Client: My target is an Fe-S cluster protein from Acidobacteriota, and I have a minibinder for it. Where does the binder sit?

Target sequence: MRSMYGDVILDHFRHPRNQGSLESPDIVHEDLNPLCGDRVRIEIAITDNGTVRAARFRGDLCMISQAASSLLTEMITGAALDDVADWPQEKLLAALQEEIRPSRLNCALLPLNVLKAGLRLFSASRS

Starting binder: DIEVRKILIKAFIRFAKNNLGMIVTESDFEYEEEENALIISFKGKTWRFTLLILDGKNYVNHEFLQ

Folding the sequences together gives this model.
């Protein structure tokens, strides 16, 4: 009984999707969780119609943060930026397919918070 | 286990450099041993660094405690 995480988290930790970088990203944002020290960088390329064409992440991340980043980049590919900007936290938390204890929520939500911050900066730069 | 301890100490030193921006040595932090894990204390914060062996490969997870 030493497994602290279910199959989805373990799969995305061991086999992260979209880990790496993009050659010509339109949106780049990186931040860290000041409590735990995890850091994630998210890069996004967008279509002319405002949808996510490709997403990548990288960082030195704990298991939950890496699994969440992997899931998030999968989920947003093909989605409209305006929709992603409004995603509730529960959308990502549910995709992890297990309850995340409160002390770990900052790790689980780090990639979403970085993504949303990047989207806000991108929107501001185009107004 | 001495080998597990060495792996986890190296992982923390790398974490401190990459994520905390600090070059540290073993004398800069304290730790307590658990089965396949270290509870590491540094600058008022505590993490659990755990060795996971999955399909014959070593993975290190870290978990902020407080």
């Amino acid at each position: 009984m030493r497994s602290m995480y279910g199959d989805v988290i373990l799969d995305h930790f061991r086999h992260p999707r979209n880990q790496g970088s993009l050659e010509s990203p339109d949106i780049v944002h990186e931040d860290l969780n000041p409590l735990c020290g995890d850091r994630v960088r998210i890069e996004i390329a967008i279509t002319d119609n405002g949808t996510v064409r490709a997403a990548r992440f990288r960082g030195d991340l704990c298991m939950i943060s890496q699994a969440a980043s992997s899931l998030l980049t999968e989920m947003i590919t093909g989605a409209a930026l305006d929709d992603v900007a409004d995603w509730p936290q529960e959308k990502l938390l549910a995709a992890l397919q297990e309850e995340i204890r409160p002390s770990r929520l900052n790790c689980a939500l780090l990639p979403l918070n970085v993504l949303k911050a990047g989207l806000r900066l991108f929107s501001a730069s185009r107004s | 286990d001495i080998e597990v301890r060495k792996i986890l100490i190296k992982a923390f030193i790398r974490f401190a450099k990459n994520n905390l921006g600090m070059i540290v040595t073993e004398s800069d932090f304290e730790y307590e041993e658990e089965e396949n894990a270290l509870i590491i204390s540094f600058k008022g914060k505590t993490w659990r660094f755990t060795l996971l062996i999955l399909d014959g490969k070593n993975y290190v997870n870290h978990e902020f405690l407080q």

Consultant: The site spans target loop residues P34 to C36, the adjoining G37 to R39, and D60 to M63, along with Y5, L10, F13, R14, R101, S103 and R104. The binder meets it mainly through helix 1 and strands 3 and 4. All structures and binding changes here are computed, with no measurement to confirm them. Each variant is built on and compared with the best design so far, called the reference.

Client: Would the F64D variant bind better or worse than the starting design?

Consultant: Worse, by prediction. On binder strand 4, F64 rests against target L35 and C36, and its backbone hydrogen-bonds to target R104. The variant has no reliably modelled pose, but a charge probably suits that nonpolar patch poorly.

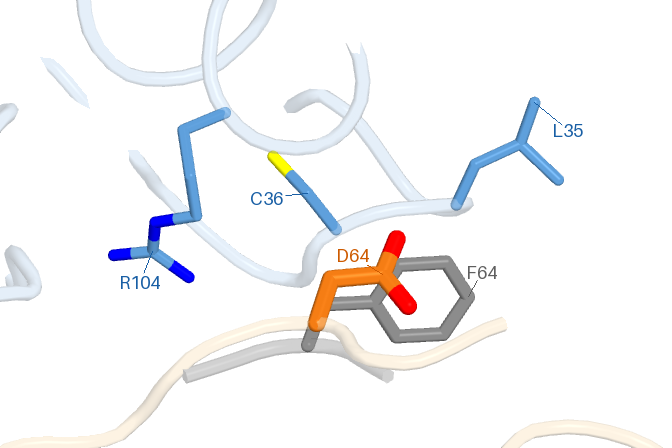
F64D is shown with the old side chain in gray, the new one in orange, and target L35, C36 and R104 in blue. Dashes in these pictures mark polar contacts in a single prediction; the discussion ignores those that don't recur across predictions.

Client: Is N61A an improvement?

Consultant: No, it's a predicted step backward. N61, also on strand 4, touches target M63 and hydrogen-bonds to its backbone. Alanine's side chain cannot make that bond, which may be why the binder's placement becomes uncertain.

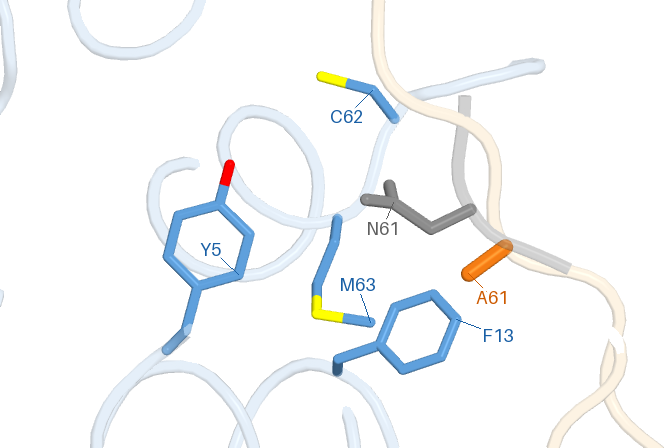
N61A is shown with target Y5, F13, C62 and M63.

Client: Is N61D a poorer binder than the reference?

Consultant: No, it is predicted to bind far better, and becomes the reference. Aspartate keeps the contacts with target M63, adding a salt bridge to target R104 and a hydrogen bond to target Y5. The backbone of binder H62 also gains a bond to that arginine. A negative charge on a side chain of nearly unchanged shape likely explains the gain.

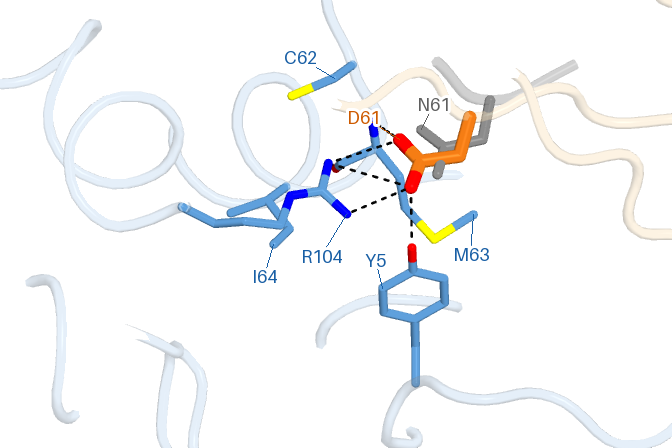
N61D is shown with target Y5, M63 and R104.

Client: Would I2R+A37S+L52M+H62W bind better or worse?

Consultant: Far worse, as modelled. Binder positions 2 and 37 make no lasting target contact. On strand 3, M52 keeps target M63 but loses Y5. On strand 4, W62 still hydrogen-bonds to target D38, while its packing shifts from D38 to D60. Binder E63 gains a bond to target S103, and binder Y59 loses one to target R14. The bulky tryptophan is a suspect, but isn't isolated.

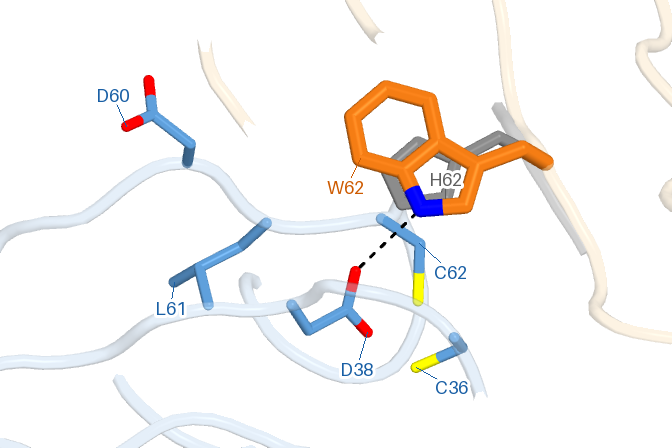
H62W is shown with target D38, D60, L61 and C62.

Client: Does N36D improve on the reference?

Consultant: No, it's predicted to be on par, and isn't kept. This binder loop position goes from having no stable contact to touching target M1, apparently to little effect.

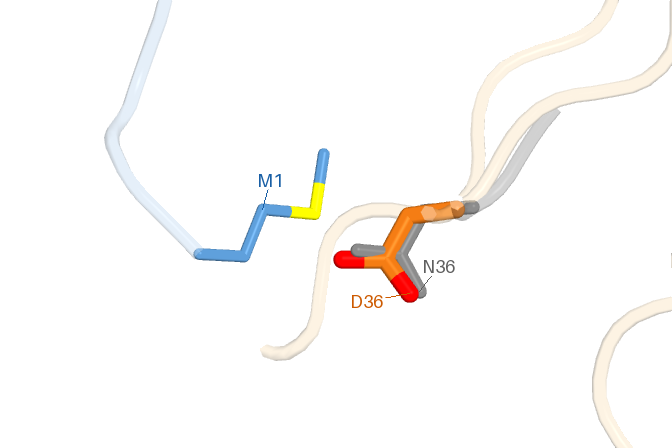
N36D is shown with target M1.

Client: Is T25S+A37S+L54I+H62W a poorer binder?

Consultant: Yes, far poorer in the prediction. Binder positions 25 and 37 don't engage the target, and I54 on strand 3 lies against target R14 as leucine does. W62 again shifts its packing toward target D60, and binder E63 again reaches target S103. The repeated loss casts more suspicion on tryptophan, although both variants also share A37S.

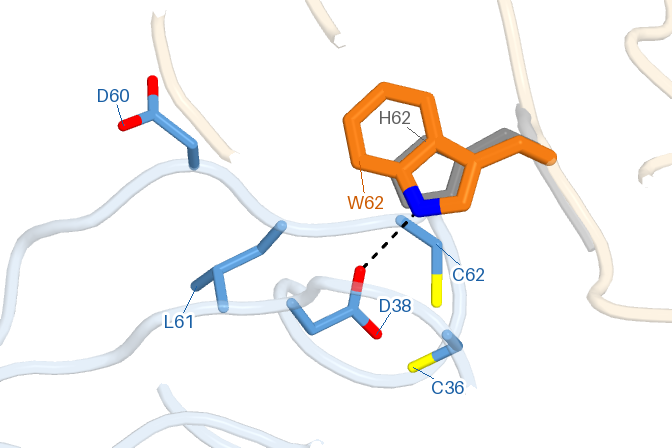
H62W is shown with target C36, D38 and D60 to C62.

Client: Would Y59F+H62F do better or worse?

Consultant: Its computed binding is far worse. On strand 4, F59 still lies against target F13 and R14 but loses tyrosine's hydrogen bond to that arginine. F62 stays packed but cannot hydrogen-bond to target D38. Ring packing alone seems insufficient, though either mutation could be responsible.

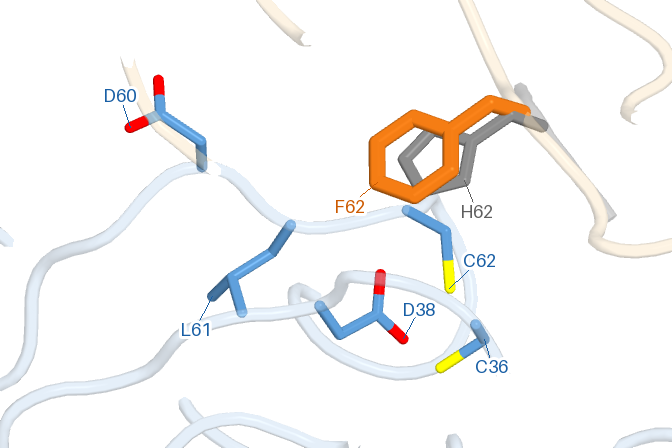
H62F is shown with target D38, D60, L61 and C62.

Client: Is I2P+I13K an improvement?

Consultant: No, predicted binding is about the same, so the reference stands. Neither helix 1 position holds a target contact before or after. Binder D61 loses its hydrogen bond to target Y5, suggesting that bond is dispensable.

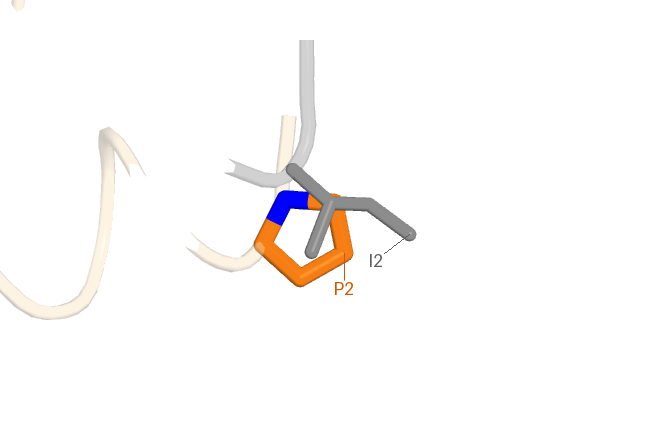
I2P is shown, with no target residue near enough to draw.

Client: Is F49W a poorer binder?

Consultant: No, it is predicted to be a better one, and joins N61D in the reference. Neither ring at this strand 3 position steadily touches the target, and the bond from binder D61 to target Y5 disappears. The contacts don't explain this gain.

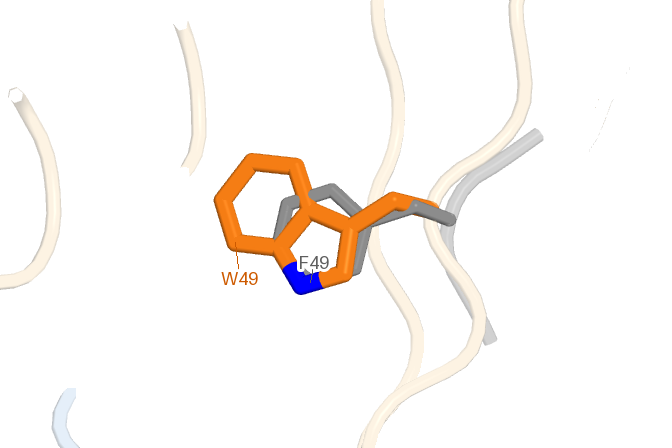
F49W is shown, with no target residue within drawing range.

Client: Would N19D+L20F+K45S+E63D bind better or worse?

Consultant: Far worse by prediction, with no dependable pose. In the reference, N19 on helix 1 hydrogen-bonds to the backbone of target G37 and D60, while neighbouring L20 only grazes G37. K45 on strand 3 bonds to the backbone of target P34 and L35, and E63 on strand 4 pairs with target R101. Aspartate lacks asparagine's hydrogen-bond donor, and the shorter S45 and D63 may not reach their partners, so several causes are plausible.

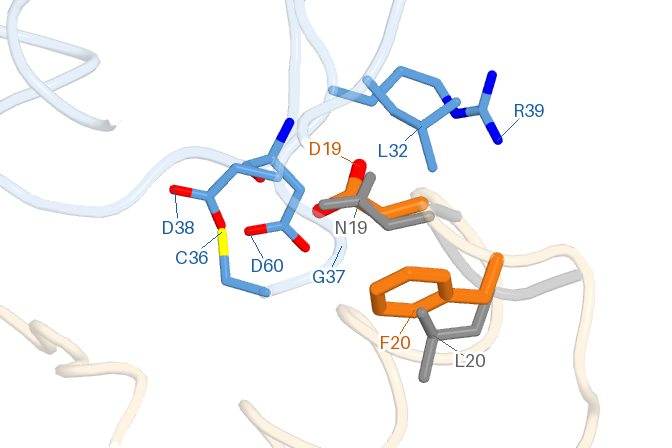
N19D and L20F are laid onto the earlier design's pose, beside target G37, D38, R39 and D60.

Client: Does N18Y+N19T+L52A+F64I improve binding?

Consultant: No, it's a large predicted step backward, and the binder can't be placed with confidence. Binder N18 only brushes target R39 and D60 in the reference. The other mutations alter N19's hydrogen-bonding amide, L52's packing against target M63, and F64's against target L35 and C36. Their effects can't be separated.

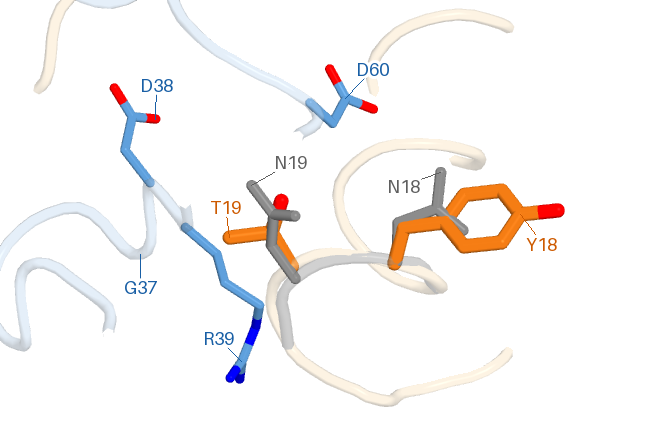
N19T and N18Y are laid onto the earlier design's pose, beside target G37 to R39 and D60.

Client: Is N19Y+L52F a poorer binder?

Consultant: Yes, it is expected to be far poorer, and its pose is uncertain. Tyrosine replaces the compact amide that bonds to the target backbone, while phenylalanine adds bulk where leucine meets target M63. Either ring might fit badly.

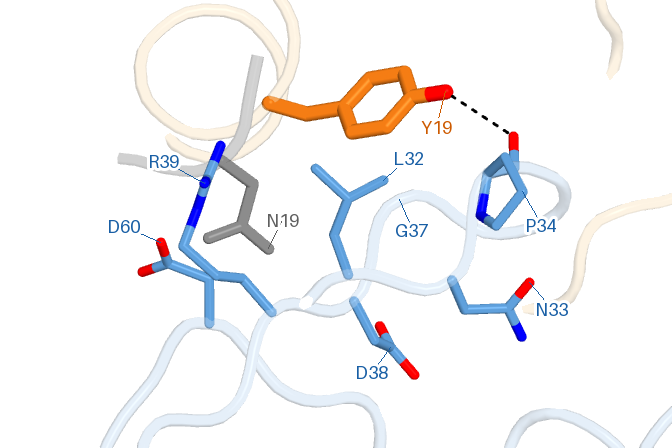
N19Y is shown with target L32, P34, G37 and D60.

Client: Would L8V+H62R bind better or worse?

Consultant: Better than the reference, as modelled, and both mutations carry forward. Position 8 on helix 1 stays out of steady contact. Where histidine hydrogen-bonds to target D38, R62 forms salt bridges with target D38 and D60 and bonds to D60's backbone, still resting on target L61 and C62. Binder D55 also gains packing on target R14, and binder D61 regains target Y5. A long, positive side chain suits this acidic pair and is the likely cause, though L8V isn't ruled out.

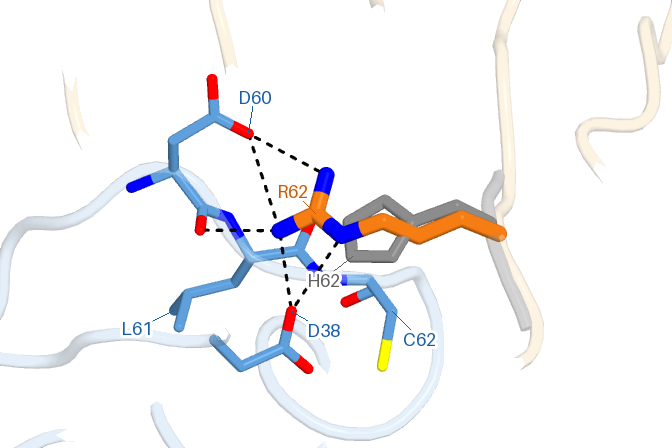
H62R is shown with target D38, D60, L61 and C62.

Client: Is R62I an improvement?

Consultant: No, predicted binding falls sharply, and no trustworthy pose emerges. Isoleucine offers target D38 and D60 neither a charge nor a side-chain hydrogen bond. This single mutation supports the idea that binder position 62 needs to complement those acids.

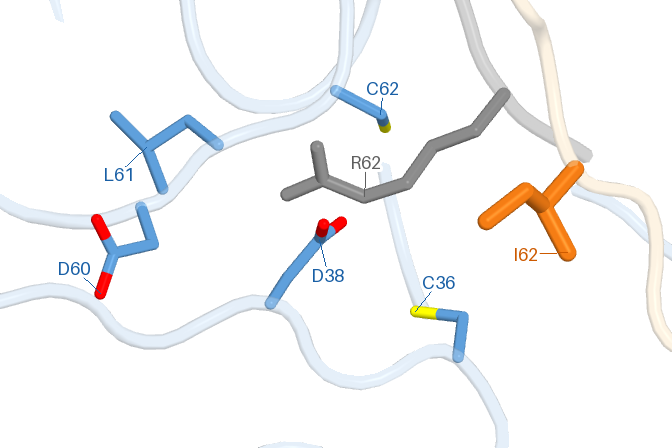
R62I is shown with target D38, D60, L61 and C62.

Client: Is N19Y alone a poorer binder?

Consultant: Yes, far poorer by prediction. Tyrosine finds contacts with target L32, G37 and the P34 backbone, but gives up the hydrogen bonds to target G37, D60 and R39. Binder K45 also loses its bond to target L35, and binder R62 its packing on target L61. The new contacts apparently can't replace asparagine's close fit.

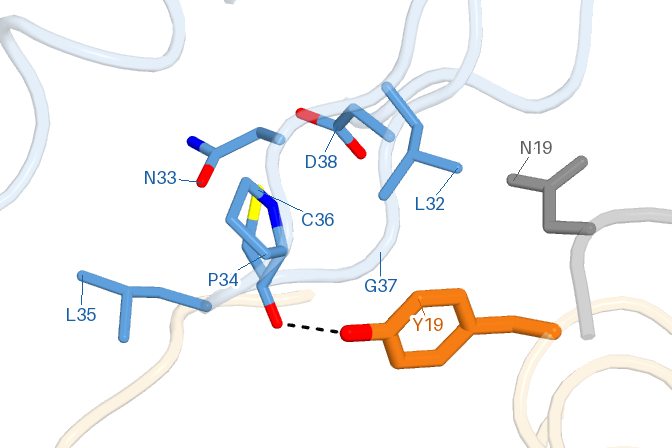
N19Y is shown with target L32 to D38.

Client: Would K45R bind better or worse?

Consultant: Neither; it is computed to be about the same, so lysine stays. Arginine keeps the hydrogen bonds to the backbone of target P34 and L35, though it no longer packs against L35. Either long donor seems adequate.

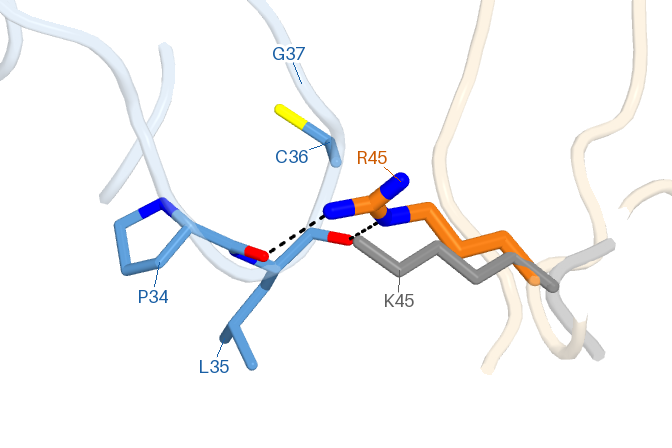
K45R is shown with target P34 to G37.

Client: Is E3K+I13K+D55G+F64A an improvement?

Consultant: Yes, a predicted improvement, and it becomes the reference. Helix 1 positions 3 and 13 have no stable target contact either way. In a binder loop, G55 gives up aspartate's salt bridge and only skims target R14. A64 keeps target C36 but loses L35. The bonds from binder K45 to target L35 and from binder D61 to target Y5 also go. These losses don't explain the gain, and no single mutation can take the credit.

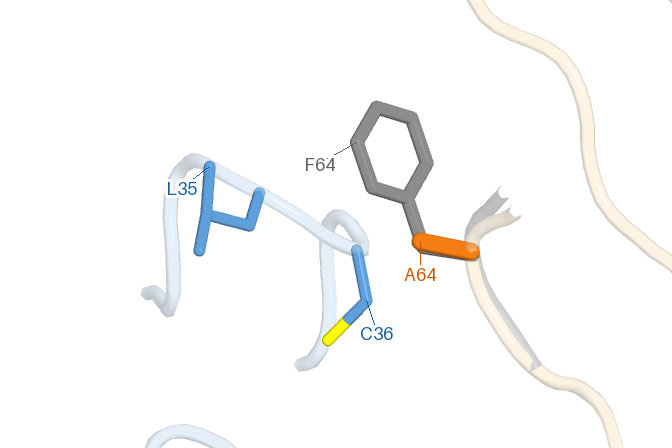
F64A is shown with target L35 and C36.

Client: Which design is best overall?

Consultant: The one carrying E3K+L8V+I13K+F49W+D55G+N61D+H62R+F64A. It is predicted to bind far better than the start, with a confidently modelled interface.

Its sequence: DIKVRKIVIKAFKRFAKNNLGMIVTESDFEYEEEENALIISFKGKTWRWTLLILGGKNYVDREALQ

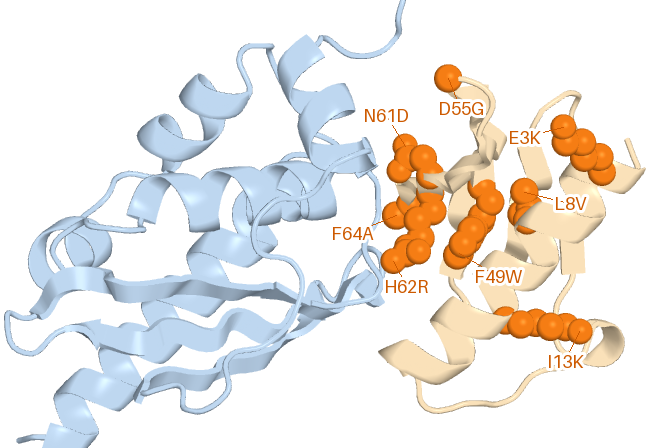
The whole final complex is shown with the target in pale blue, the binder in pale orange, and side chains that differ from the start as orange spheres.

Client: What does this target want from a binder?

Consultant: The predictions favor complementary charges on binder strand 4: aspartate at 61 for target R104, and arginine at 62 for target D38 and D60. On helix 1, they favor asparagine at 19, bonding to the backbone of target G37 and D60.

Around these, the modelled interface uses a long donor at binder 45, lysine or arginine, for the target backbone near P34. Binder W47 bonds to target C36, binder E63 pairs with target R101, binder L52 covers target M63, and binder L54 and Y59 lie against target F13 and R14, though none of these is tested alone. Tryptophan at binder 49 is favored for reasons the contacts don't show, and alanine at 64 is tolerated in combination.

The predictions argue against tyrosine at binder 19, alanine at 61, isoleucine at 62 and aspartate at 64. Tryptophan and phenylalanine at 62 also look unfavorable, although they appear only alongside other mutations.